Student: What is the target, and where does the binder sit?

Tutor: It is a Nitrosopumilus output domain-containing protein from Thermoprotei, possibly just one domain of it. The site is mostly helical, a hydrophobic surface with some polar and charged side chains.

Student: Here is the target sequence: MSRSASLVKRKLEVIYEKFINLQGADFERVLQFHMSLRNIKNVKEVFVKEPLKFKEAFIDIFGEAAWYIMLDVLKNICRKAGIEEKMLEELFGLNRNEKEGDILQNI

And the starting minibinder: DSSEEAFEKIQRAVYEFAREFVKYRSSPDFPGSVEELKEELKEFFNKAIERFKEISSDPDLVEEVVLHIKAMKKLMITYLEMNQE

Here is the predicted structure of the unmutated complex.
Amino acid sequence: MSRSASLVKRKLEVIYEKFINLQGADFERVLQFHMSLRNIKNVKEVFVKEPLKFKEAFIDIFGEAAWYIMLDVLKNICRKAGIEEKMLEELFGLNRNEKEGDILQNI
Amino acid sequence: DSSEEAFEKIQRAVYEFAREFVKYRSSPDFPGSVEELKEELKEFFNKAIERFKEISSDPDLVEEVVLHIKAMKKLMITYLEMNQE
């Protein structure tokens, strides 16, 4: 694993931990329960190692609007932690094909 | 008719509320304070929980649905609180 990829994984770990600290253990328990039904053993690992898989599962559980609310929370965490928001957009695929507004209106 | 059907209706209502919230957030005519929106959100989710409890007699399903609705509520509250800064 390259040094750049290792740094990205550490940043995603920090983002996830801060997100769960804000949301609480009950939120993580709900996530893990529903992710287990989709054969995801460890929610944090999927978030860090396979962000697109996490996104797809999250949307399946809570809907697309909830995903964009979560993404806004994650972006705020990045801003407060000095982590580049562009990293989230690249890893979760938002900037390539769809804009948040277009997705919400198409639902 | 069924508990599953009622859960789907509640999820759709929560999804539509979240979608409208995002639209209003972007509007220069945003209707009210963050505190007012938080109270409206809490009332909406509490009513959804109460309605589901009235419809379903399966305690395991009720617990799962309540936790799901509370997770959605918490996510939206967090979003609102972060934007009060």

Tutor: Structures and outcomes alike come from computation, not experiment. Binder helix 3 makes most of the contacts, with H68 against target I61 and F62, and L75 against target F19, I69 and M70. Helix 1 adds support.

Student: Take residues as the binder's unless we say target. What do R19V and Y79F do?

Tutor: This candidate scores level with the start, which remains the running best. V19 only grazes target L104, where R19 rested, and F79 keeps target I69 and D72 but loses V73. A new hydrogen bond from N83 to target D72 may offset the losses.

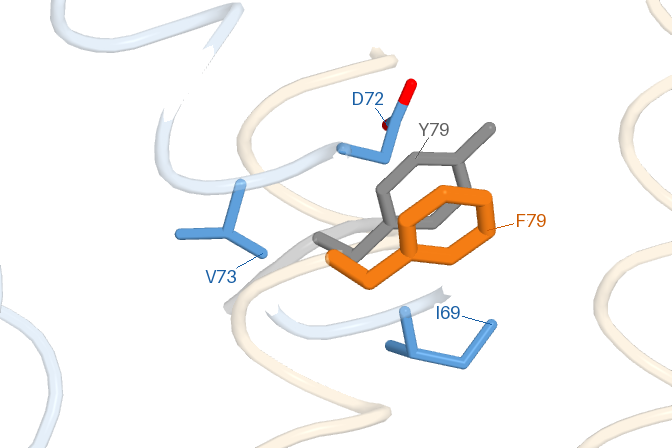
Y79F beside target I69, D72 and V73, with the old side chain gray, the new one orange and target residues blue. Here and below, any dashes link polar atoms that lie close in one sampled model; only those that persist from model to model count as bonds in the text.

Student: What about Q11I, A18R, L67E and L75G?

Tutor: They are predicted to weaken binding greatly. No reliable pose emerges. Glycine removes the leucine side chain that met target F19, I69 and M70, a plausible cause, though the other changes may contribute.

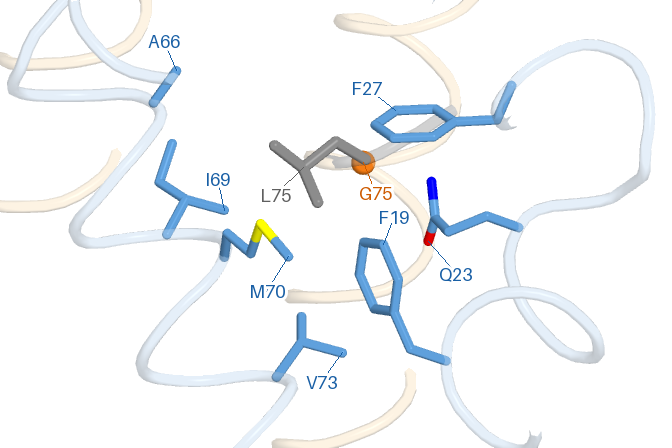
L75G laid onto the earlier pose, near target F19, I69 and M70.

Student: And R19F, M72Y, L75A and M82L?

Tutor: This candidate scores far below the start. Its placement is uncertain, so I can only infer that alanine underfills the space L75 occupied, or that tyrosine crowds target F62 and A66, where M72 lay.

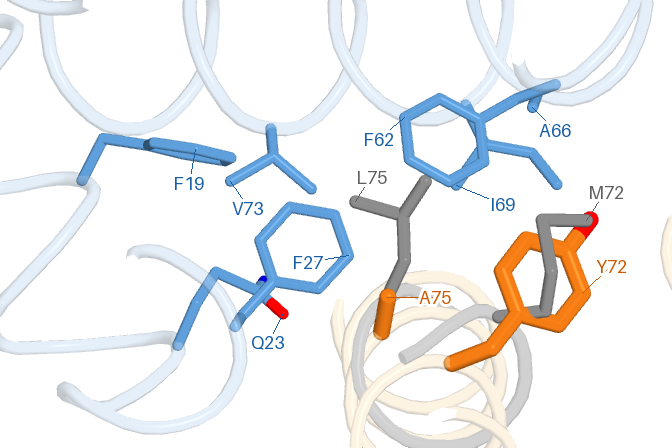
L75A and M72Y near target F19, F62, A66 and I69.

Student: How do Y15R, A18G, E64D and M76Q fare?

Tutor: They are predicted to impair binding severely, leaving no trustworthy pose. The Y15 ring that lay on target G63 is gone, and glycine may destabilize helix 1, but no single change can be blamed.

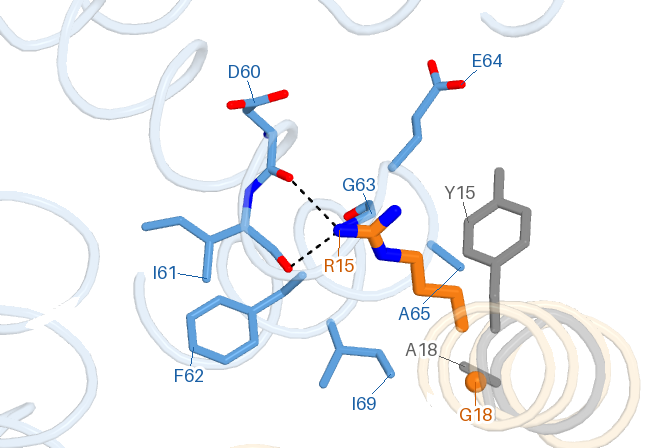
Y15R and A18G near target G63, A65 and I69.

Student: What happens with R19H, V22N, L75R and Y79F?

Tutor: The candidate scores far below the start, again without a dependable pose. Arginine brings charge to the hydrophobic spot L75 filled, and asparagine puts a polar group where V22 met target I69 and L104. Either could be costly.

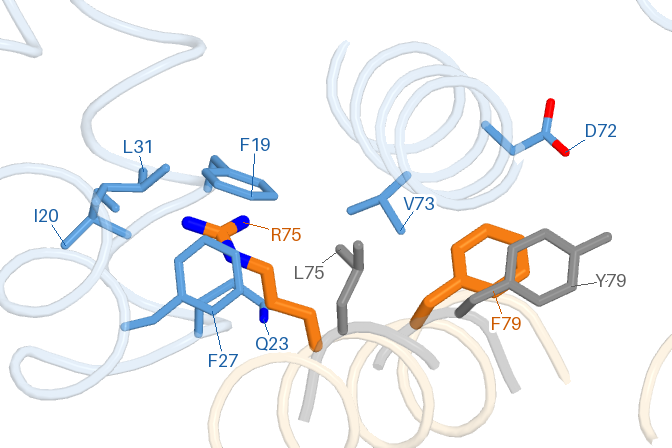
L75R and Y79F laid onto the earlier pose, near target F19, F27, D72 and V73.

Student: And A18S with Y79F?

Tutor: Predicted binding is about unchanged, so the start stays. S18 brushes target A65 and I69 as alanine did, and F79 retains target I69, D72 and V73. The tyrosine hydroxyl seems dispensable.

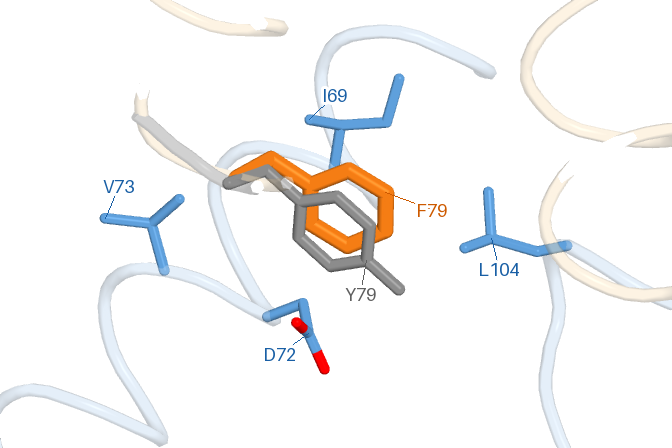
Y79F among target I69, D72, V73 and L104.

Student: What do E64Q and M76A do?

Tutor: Together they are predicted to weaken binding. Q64 still lies against target F33, while A76 loses methionine's light touch on target I69. The missing charge or bulk might matter, but these contacts explain little.

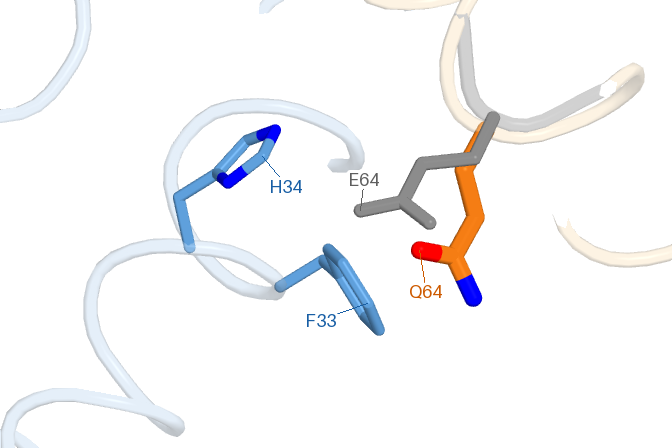
E64Q beside target F33 and H34.

Student: What about H68Y alone?

Tutor: It is predicted to strengthen binding greatly, and this candidate becomes the running best. Tyrosine keeps histidine's contacts with target I61 and F62, reaches target H34, and hydrogen bonds to the backbone of target I61. Y15 also gains a bond to the backbone of target D60. The larger ring probably fills this partly aromatic patch more completely.

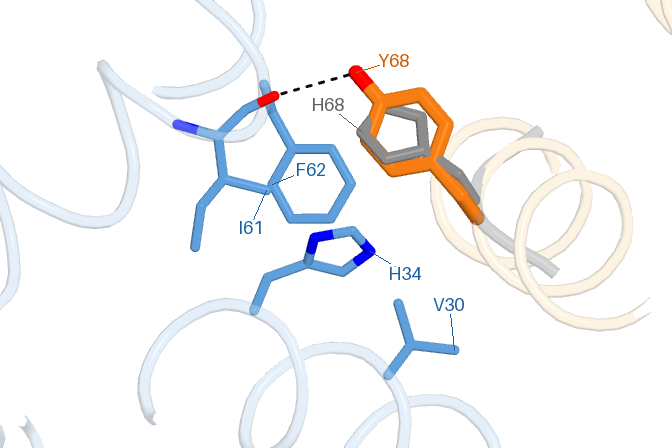
H68Y among target V30, H34, I61 and F62.

Student: On top of that, E16D and F21I?

Tutor: The pair scores above the running best and is carried forward. Position 16 has no lasting target contact either way, and I21 rests on target I69 as phenylalanine did. A18 now settles against target A65, and M82 against target D72, suggesting a subtly closer fit.

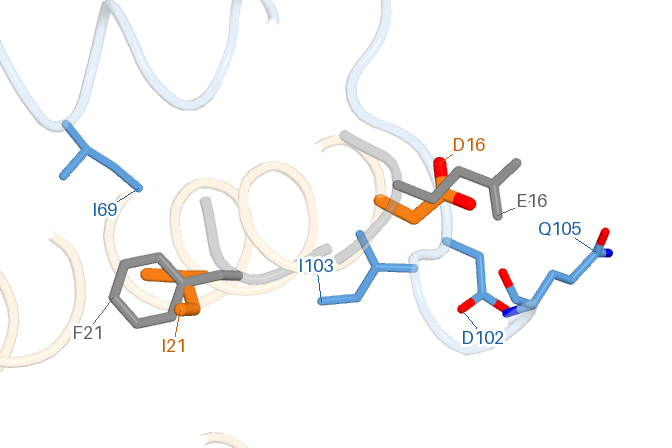
F21I and E16D, with the old binder laid onto the new pose, near target I69, D102, I103 and Q105.

Student: And R51N?

Tutor: It scores about the same and is not kept. Neither side chain at this helix 2 position engages the target steadily, which probably explains why.

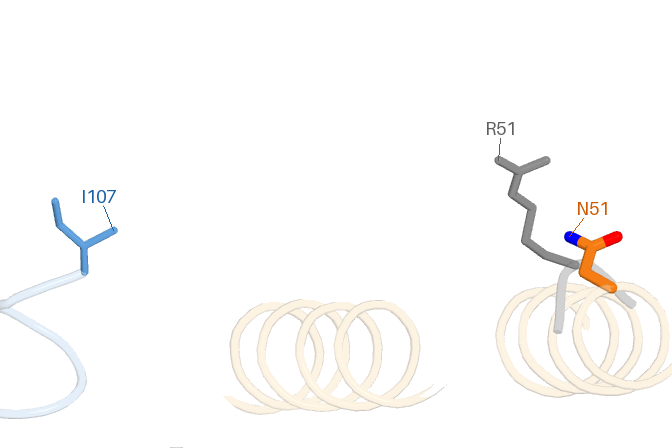
R51N shown with target I107.

Student: How about R19G and S26I?

Tutor: Predicted binding hardly moves, so the running best stands. Position 19 makes only glancing contacts before and after. I26 lies against target Y68, E100 and L104, where serine merely skimmed target E100, so added contact need not bring a net gain.

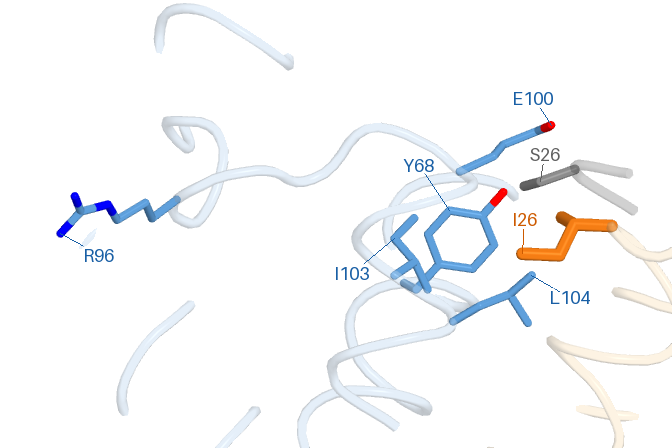
S26I near target Y68, E100 and L104.

Student: What do K9F and A71M do?

Tutor: They are predicted to impair binding sharply. Position 9 stays off the interface. A71 sat against target F27 and V30; methionine also reaches target L31 and F62, but E63 and E64 lose their salt bridges to target R29, and Q11 its hydrogen bond to the backbone of target I61. The longer side chain may wedge the helices apart, though K9F could contribute.

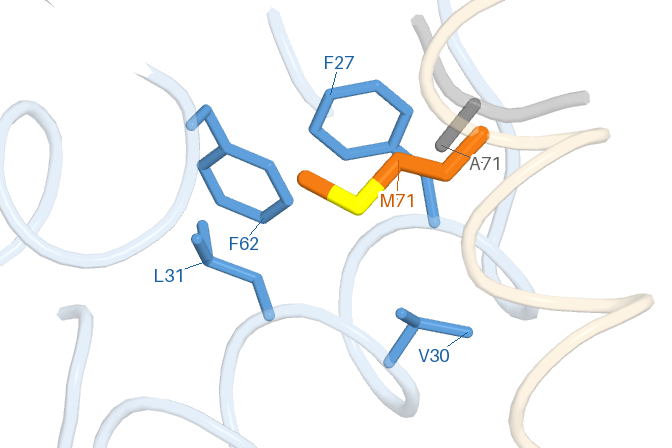
A71M among target F27, V30, L31 and F62.

Student: And Y15M, Y24K, F44A and M82I?

Tutor: These are predicted to improve binding, and all join the running best. M15 stays on target F62 and G63 without tyrosine's bond to the backbone of target D60. I82 keeps methionine's contacts with target D72, V73 and N76, while positions 24 and 44 have no steady contact. Y79 gains target Y68, and N83 hydrogen bonds to target D72, although binder Q11 and Y68 lose their bonds to target I61. The credit belongs to the set.

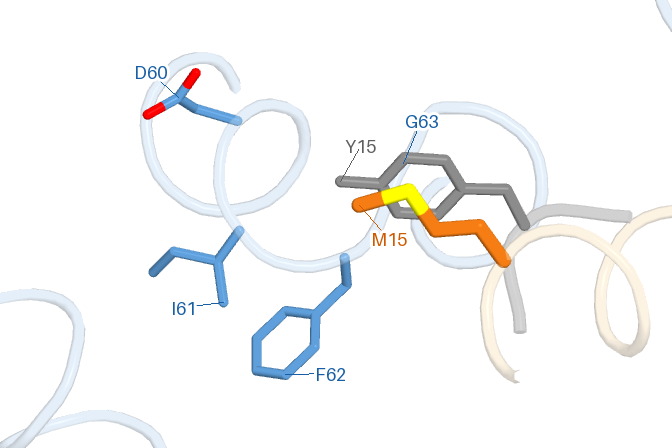
Y15M beside target D60, I61, F62 and G63.

Student: What happens with K23G?

Tutor: It scores below the running best and is dropped. Lysine leaned on target L104, whereas glycine only grazes target I107. Target D72 gains a salt bridge from R25 but loses its bond from N83. Lost packing or a more flexible helix could be responsible.

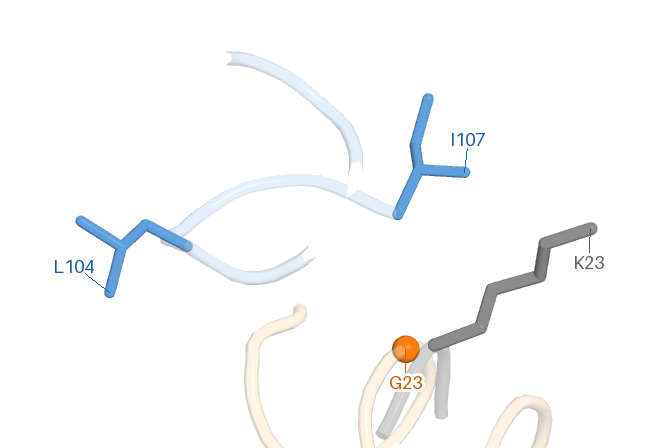
K23G near target L104 and I107.

Student: And R25E?

Tutor: This change is predicted to weaken binding and is left out. Arginine lightly touched target E100; glutamate has no lasting contact. Repulsion from acidic target residues may outweigh binder Y68 regaining its backbone bond and M72 meeting target A66.

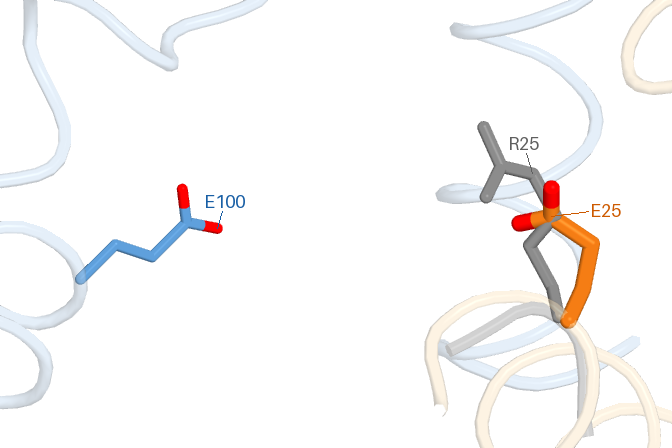
R25E shown with target E100.

Student: What about F7Y, M15L, M76N and I82L?

Tutor: The candidate scores far below the running best. Position 7 loosens from target H34, position 15 loosens from target F62 and G63, and position 82 loses target D72. Binder N76 brushes target I69 as methionine did, and E63 loses its salt bridge to target R29. Several small losses probably add up.

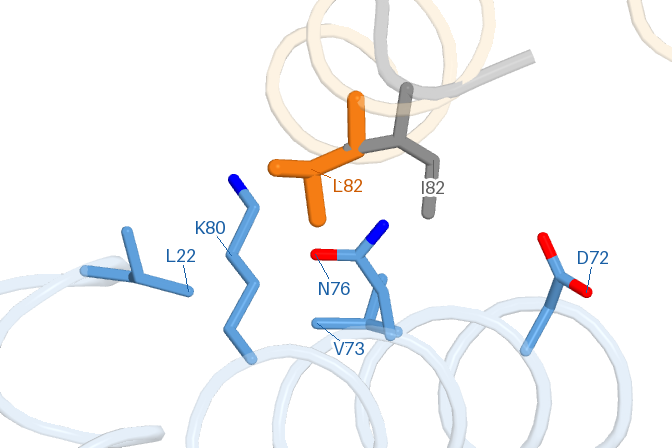
I82L among target L22, D72, V73 and N76.

Student: Which design is best overall?

Tutor: The one carrying Y15M, E16D, F21I, Y24K, F44A, H68Y and M82I. It scores far above the start, with a confidently predicted interface. Its sequence is: DSSEEAFEKIQRAVMDFAREIVKKRSSPDFPGSVEELKEELKEAFNKAIERFKEISSDPDLVEEVVLYIKAMKKLMITYLEINQE

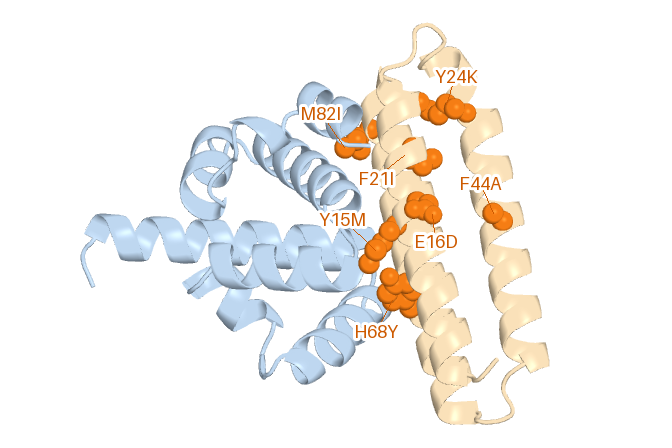
The whole final complex, target pale blue and binder pale orange, with side chains that differ from the start as orange spheres.

Student: So what does this target want from a binder?

Tutor: The predictions favor a largely hydrophobic face on helix 3. The clearest preference is tyrosine at 68, against target H34 and F62. Grouped changes suggest a small residue at 71, leucine at 75, and either tyrosine or phenylalanine at 79. M72 and I82 extend that face. Polar contacts border it: E63 and E64 with target R29, K74 and T78 with target Q23, and N83 with target D72.

On helix 1, the predictions favor keeping K23 and R25, with F7, M15, A18 and V22 supplying packing, while position 19 tolerates valine or glycine. They disfavor glycine at 23 and glutamate at 25 and, less certainly, added bulk at 71 or a tiny or charged residue at 75.